Minibinder design against a gammaproteobacterial rhodanese domain-containing protein

The target was a rhodanese domain-containing protein from Gammaproteobacteria, possibly a single domain of a longer chain.

Target sequence: MFASPQPGMVILDIRHPDEILRKPLQAGMAQVRAEPFFSLQNRFKNLDQNSRYLLYCDKGVMSQLHAELLREEGFENVALYKPGG

Its site combined a hydrophobic patch (loop residues F37 and F38, helical M62, L65 and L69) with a polar flank (H16, D18, E19 and R22). The 93-residue binder met it mainly through helices 3 and 4.

Starting binder: NPPFSGANLSLEERRRVLEEVLDYVERVLREGPDESPEEIAEEVRRRVQDPDFARIRAEVDEVAEAGLPKKLVLQALRSIIEHGLKEVEREAQ

Computed backbone of the complex, before any changes:
């Protein structure tokens, strides 16, 4: 879990797309990509194996479950983003 | 499609449907029934067949097609329905 991303990390905002648009995640200069939770598994094959991703959602439950699934499938470059922490 | 456009459900009718679906999903989460992830998603889809829920139904279809573990399917379905309820509440204000 990270309160601030390290250089080269990408934040995946997995909230509902309406919430992403209504209240965009502000993470300073960090790269933030919108990857809504109901579409994320269809897009994991496009993740760069050389990048590290931080998953964000409002409560952390969906991010944790998605991160656990990714690790079980062998993609270990994933962690959680918990801003303000 | 005017002749077969579903009657637009009132905000209260939409709220009631979504609350009942949320209750179903939360009950499945709590009690852990034997149903497969595919069966759970199909039951949710059936409950939101009305045209007013077309967007929700498309999101449910994406979850059902993803091959996710049951726990993640249930959490995704819950999140979809919770968001739908937030949108109904926003329209009511």
């Amino acid at each position: 879990m990270f309160a601030s991303p390290q250089p080269g990390m990408v934040i995946l905002d997995i909230r509902h797309p309406d919430e992403i648009l209504r209240k965009p995640l502000q993470a300073g200069m960090a790269q933030v990509r919108a990857e809504p939770f109901f579409s994320l598994q269809n897009r994991f094959k496009n993740l760069d194996q050389n990048s590290r991703y931080l998953l964000y959602c409002d409560k952390g439950v969906m991010s944790q479950l998605h991160a656990e699934l990714l690790r079980e499938e062998g993609f270990e470059n994933v962690a959680l983003y918990k801003p303000g922490g | 499609n005017p002749p077969f456009s579903g009657a637009n459900l009132s905000l209260e009718e939409r709220r009631r449907v979504l609350e009942e679906v949320l209750d179903y999903v939360e009950r499945v989460l709590r009690e852990g029934p034997d149903e497969s992830p595919e069966e759970i998603a199909e039951e949710v889809r059936r409950r939101v067949q009305d045209p007013d829920f077309a967007r929700i139904r498309a999101e449910v279809d994406e979850v059902a097609e993803a091959g996710l573990p049951k726990k993640l399917v249930l959490q995704a379905l819950r999140s979809i329905i919770e968001h739908g309820l937030k949108e109904v509440e926003r329209e009511a204000q």

All structures and binding effects here came from computation, with nothing measured. Each variant was made from the incumbent, the best design up to then, and mutations always refer to the binder.

1. The thing to know about E59→D/E62→L/I80→F is that it greatly weakened the predicted interaction. All three original residues had lain against target F38, with E59 also hydrogen-bonding to target H16 and I80 touching target F37. The variant could not be docked reliably, so crowding by the new phenylalanine was only one possible cause.

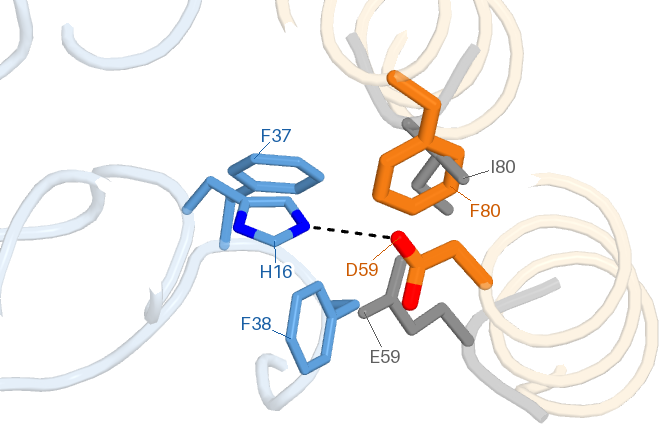
Binder I80→F and E59→D by target H16, F37 and F38, with old side chains gray, new ones orange and target residues blue. Here and below, any dashes link polar atoms that lie close in one sampled model; the description keeps to bonds found in a majority of the models.

2. When it came to A76→V/E82→M/R90→M, predicted binding got worse. The binder shifted, and position 76 on helix 4 moved from target F37 to F38. Methionine gave up R90's salt bridge to target E19, while position 82 had no stable contact either way. Losing the charge pair may have contributed.

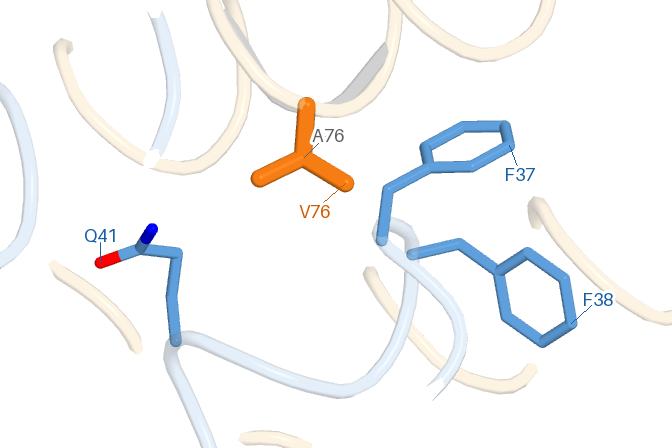
A76→V by target F37, F38 and Q41, with the old binder superposed on the new pose.

3. Q75→E/S79→T/H83→N, applied to helix 4, yielded a far looser binder in the model. Q75 had rested on target L65 and S79 on target F37, while H83 had hydrogen-bonded to target H16 and D18. Asparagine might not reach those partners, but no dependable pose emerged to show it.

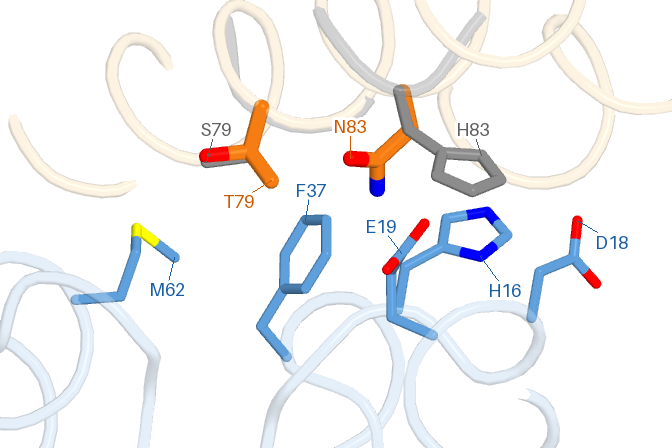
H83→N and S79→T by target H16, D18, E19, F37 and M62, with the variant superposed on the earlier pose.

4. Versus the incumbent, E65→S/L72→Y/Q75→E was predicted to bind better. Tyrosine kept the leucine's contacts with target M62, L65 and H66, reached target L40, and hydrogen-bonded to target H66 and the F37 backbone. Binder E75 added target V61, while position 65 made no lasting contact. A ring that both packs and offers a hydroxyl plausibly suited this partly polar surface. All three mutations were carried forward.

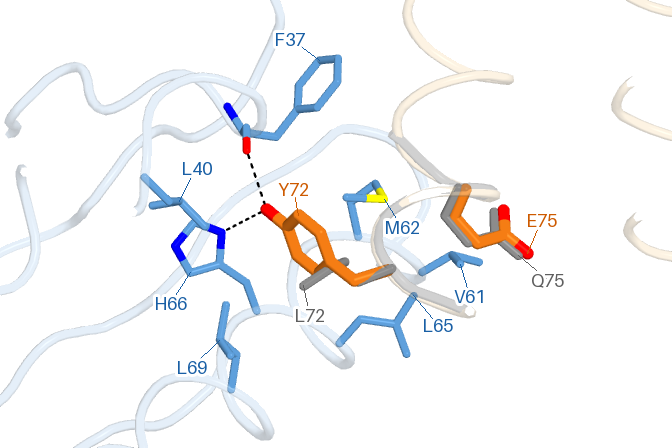
L72→Y and Q75→E among target F37, L40, V61, M62, L65, H66 and L69.

5. The modelled complex with the D23→R/A76→I/S79→E variant was tighter than the incumbent's. Where alanine had touched only target F37, isoleucine also reached F38, L65 and H66, probably filling spare hydrophobic space. Binder E79 kept target F37 and added M62, while R23 on helix 1 stayed off the interface. Binder Y72 lost its backbone hydrogen bond and gained one to target E72. This became the incumbent.

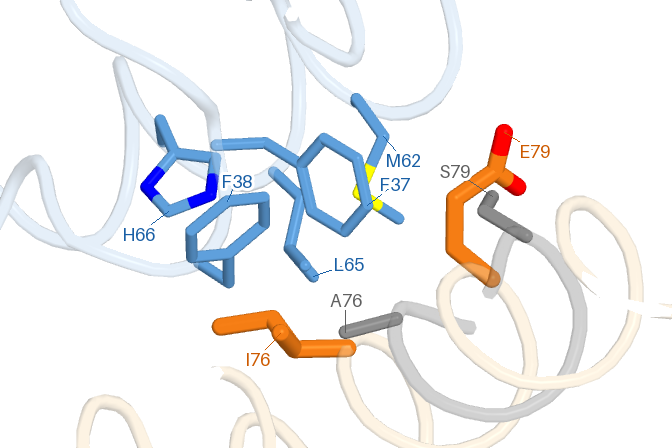
A76→I and S79→E by target F37, F38, M62, L65 and H66.

6. Against the incumbent, F4→Y/V48→L/L68→I likely won on predicted binding. Binder positions 4 and 48 had no regular target contact before or after, and loop residue I68 met target Q41 and L69 just as leucine had. The contacts did not explain the gain. All three mutations were kept.

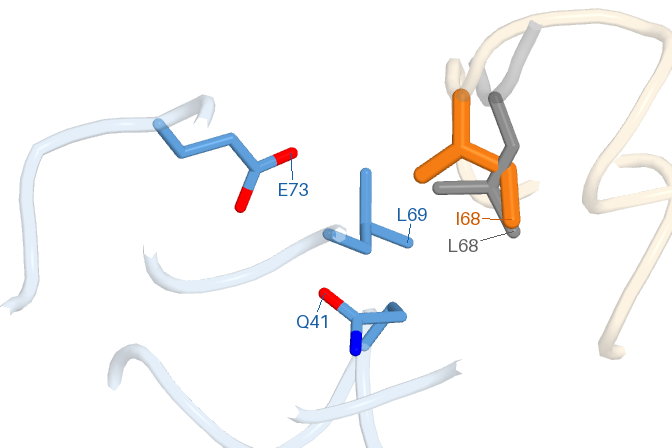
L68→I by target Q41, L69 and E73.

7. The main point about E59→D/A66→G/E87→M is that it weakened the predicted interaction. The shorter D59 kept the hydrogen bond to target H16 but no longer packed against it. Methionine forfeited E87's salt bridge to target R22, apparently with too little return from removing a charge near target D18 and E19. Glycine lost a faint contact with target Q41 and N42 and may have loosened helix 3.

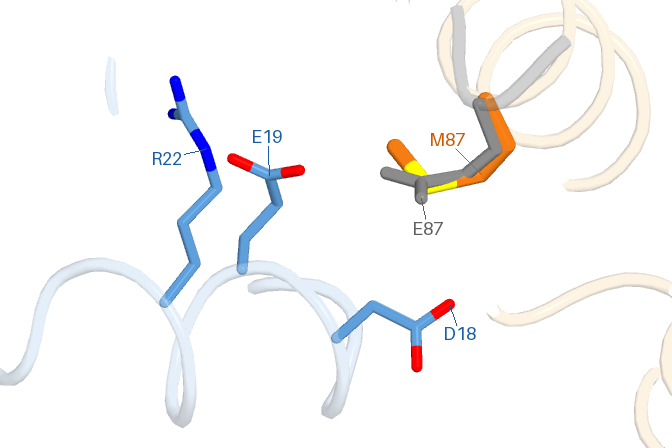
E87→M by target D18, E19 and R22.

8. As for E59→R/Y72→I/E87→A, computed binding got much worse. The binder adopted another pose, in which R59 left target H16 and F38 for salt bridges with target E68 and E72. Binder I72 moved from target L65, L69 and E72 to F37 and M62, and A87 lost contact. The new charge pairs evidently did not make up for the old arrangement.

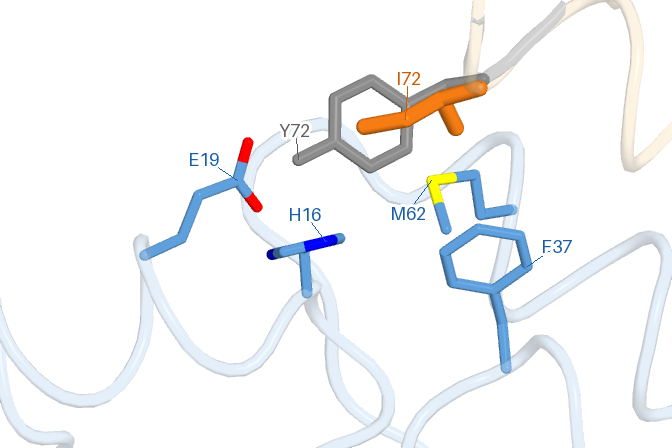
Y72→I with target H16, E19, F37 and M62, the old binder overlaid on the new pose.

9. Introducing E62→I/Y72→H/E75→K yielded a looser binder in the prediction. Histidine preserved the hydrogen bond to target E72 but exchanged target L65 for E73, suggesting that the smaller ring covered the hydrophobic patch less well. Binder K75 stayed on target L65. Binder I62 kept target F38 and added S39, but lacked the backbone hydrogen bond to target N42.

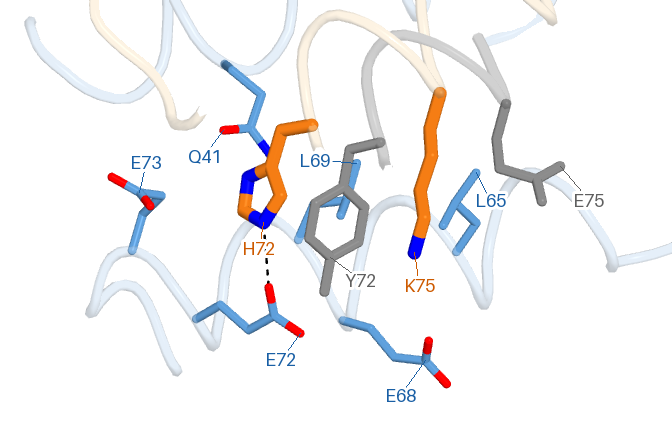
Y72→H and E75→K by target Q41, L65, E68, L69, E72 and E73.

10. Compared with the incumbent, E59→L/E75→Q/E79→I was expected to bind far worse. In a different pose, L59 sat on target V61, M62 and L65 instead of H16 and F38. Binder Q75 lost target L65, and I79 retained only target F37. Leucine cannot make the glutamate's hydrogen bond, which may have helped orient the binder.

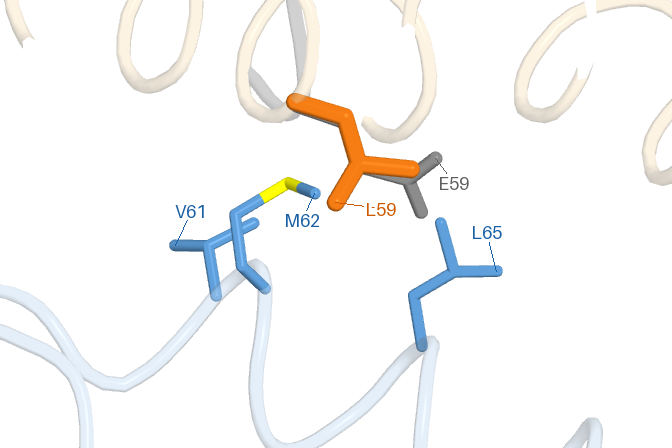
E59→L by target V61, M62 and L65, with the old binder overlaid on the new pose.

11. The E75→Q/I76→M/R90→E variant formed a much weaker predicted complex than the incumbent. Methionine touched only target F37, surrendering the isoleucine's hold on F38 and H66, while Q75 remained on target L65. Binder E90 paired with target R22 but placed a negative charge beside target E19. Reduced packing at position 76 was a plausible cause.

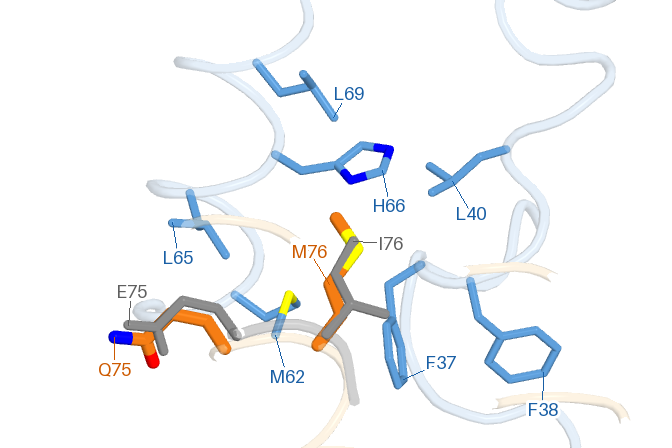
I76→M and E75→Q among target F37, F38, L40, M62, L65, H66 and L69.

12. Against the incumbent, E62→W/H83→Y/R90→E likely tied on computed binding. Tryptophan spread from target F38 across S39, N42 and R43. Binder Y83 still lay on target H16 and E19 but lost the histidine's hydrogen bonds, and E90 disengaged. Broader packing may have offset the lost polar contacts. The incumbent was retained.

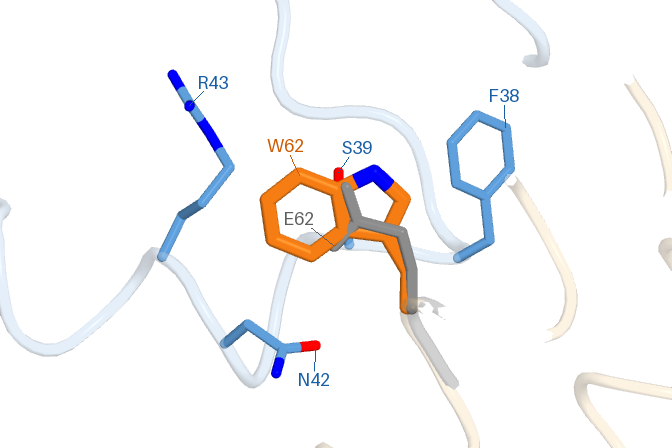
E62→W by target F38, S39, N42 and R43.

13. What mattered about R55→L/K71→E/I76→S was that it sharply weakened the modelled interaction. Leucine removed helix 3's salt bridge to target D18, and the small, polar S76 kept target F37 but lost F38 and H66. Position 71 had only grazed target E72, so the other two mutations seemed likelier causes.

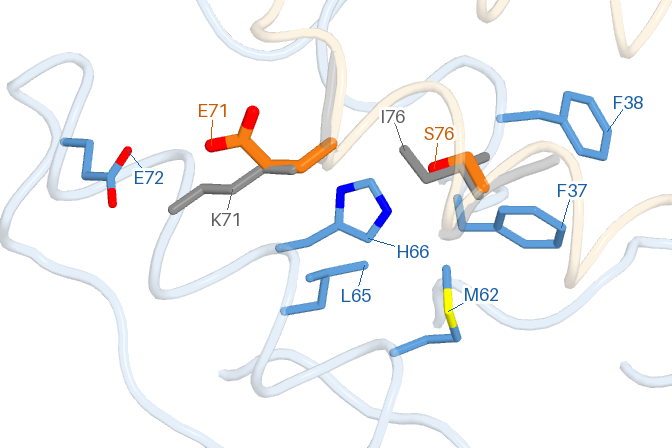
I76→S and K71→E by target F37, F38, M62, L65, H66 and E72.

14. With I68→L/E79→A/H83→S, predicted binding got worse. Binder L68 kept target Q41 and L69, but A79 no longer reached target M62. Binder S83 merely touched target H16, without the histidine's hydrogen bonds or its packing on target D18 and E19. Both smaller side chains probably left surface uncovered.

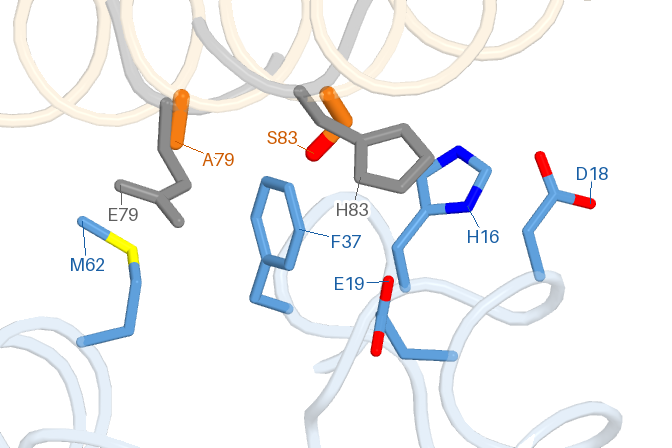
H83→S and E79→A by target H16, D18, E19, F37 and M62.

15. E59→D/E79→D/R90→T, applied to the incumbent, gave a far looser computed binder. Binder D59 again hydrogen-bonded to target H16 without packing on it, and D79 kept target F37 and M62. Threonine lost the salt bridge to target E19 and only brushed target R22. Shorter reach may have mattered, though these modest changes did not fully explain so large a drop.

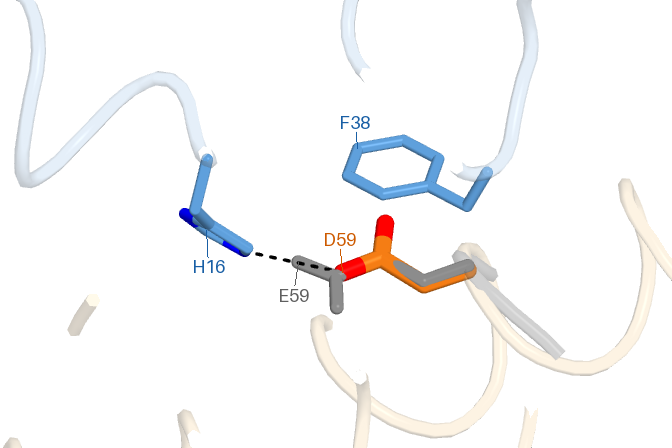
E59→D by target H16 and F38.

16. Versus the incumbent, Y72→F/E79→R/E87→T bound far worse in the model. The binder changed pose, placing F72 on target F38 and R79 on target Q41 and L69, while T87 lost contact. The hydrogen bond to target E72 and the salt bridge to target R22 both vanished, and either may have helped hold the earlier orientation.

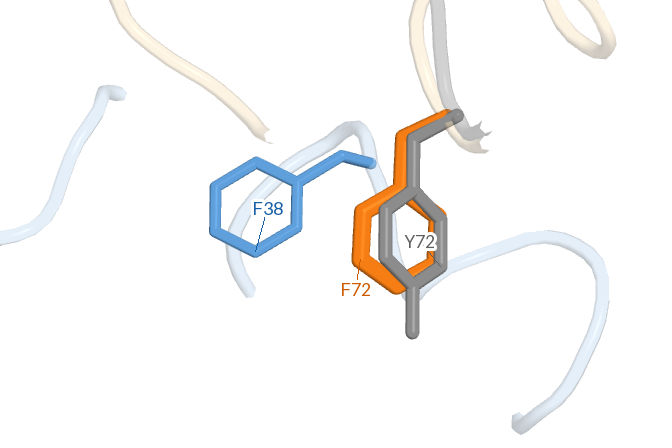
Y72→F by target F38, with the old binder superposed on the new pose.

17. The predicted complex with Y72→F/I76→M/E79→D was much less tight than the incumbent's. The pose again differed: F72 left target L65, L69 and E72 and scarcely met F38, M76 kept only target H66, and D79 lost target F37 and M62. Both phenylalanine variants at position 72 had moved, hinting at a role for the hydroxyl, although both also changed position 79.

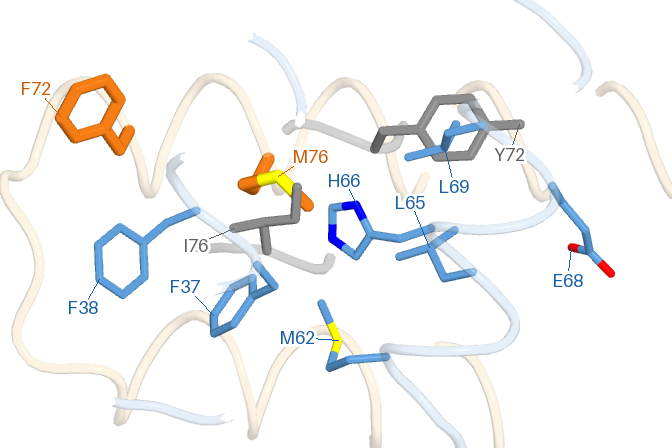
I76→M and Y72→F among target F37, F38, M62, L65, H66, E68 and L69.

18. Against the incumbent, E62→T/E75→Q/I76→L likely lost on predicted binding. Binder T62 kept target F38 and the backbone hydrogen bond to target N42, and Q75 kept target L65. Leucine, however, touched target H66 and neither phenylalanine, and binder S65 lost a hydrogen bond to target N42. Since leucine and isoleucine match in size, shape appeared to matter at position 76.

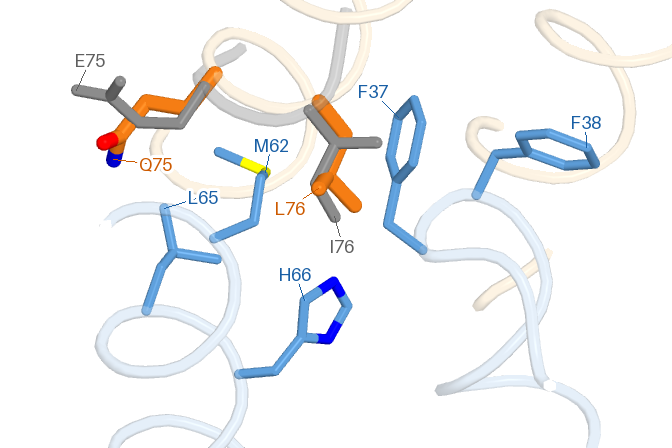
I76→L and E75→Q by target F37, F38, M62, L65 and H66.

19. The thing to note about A66→R/K71→Y/I76→R is that it severely weakened the predicted interaction. Binder A66 and K71 had been marginal contacts, whereas I76 had nestled against target F37, F38 and H66. No trustworthy pose was found, but a long, charged arginine would presumably fit poorly in that hydrophobic spot.

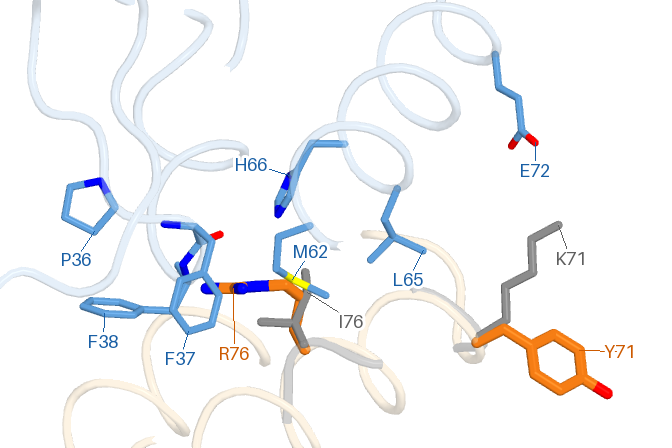
I76→R and K71→Y by target P36, F37, F38, M62, L65, H66 and E72, with the variant superposed on the earlier pose.

The best design was variant 6, carrying F4→Y/D23→R/V48→L/E65→S/L68→I/L72→Y/Q75→E/A76→I/S79→E. Its predicted binding was far better than the starting design's, and its interface was modelled with confidence.

Final binder: NPPYSGANLSLEERRRVLEEVLRYVERVLREGPDESPEEIAEEVRRRLQDPDFARIRAEVDEVASAGIPKKYVLEILREIIEHGLKEVEREAQ

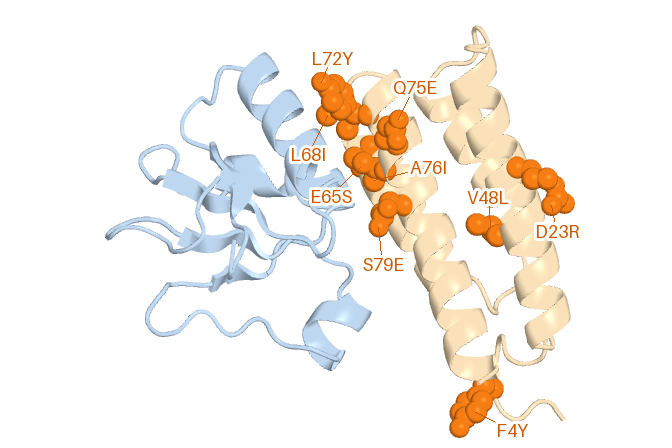
The whole final complex, with the target pale blue, the binder pale orange and side chains that differ from the start as orange spheres.

Because mutations always came in groups, preferences at single positions remained inferences. On the hydrophobic patch, the predictions favored isoleucine at binder position 76, beside I80 on target F37 and F38, and tyrosine at 72, packing on target L65 and L69 and hydrogen-bonding to target E72. Around these they favored a branched hydrophobic residue at 68 and glutamates at 75 and 79, lying on target L65 and on target F37 and M62 respectively. Binder S65 and the backbone of position 62 hydrogen-bonded to target N42.

On the polar flank, the predictions favored binder E59 against target H16 and H83 against target H16 and D18. Salt bridges joined binder R55, E87 and R90 to target D18, R22 and E19 respectively. Positions 62, 83 and 90 had some latitude, since tryptophan, tyrosine and glutamate together produced a tie. The changes to avoid, on these predictions, were replacing Y72 or I76 even with close relatives, shortening E59, E79 or H83, making position 59 hydrophobic or positive, and removing the charge at 55 or 87.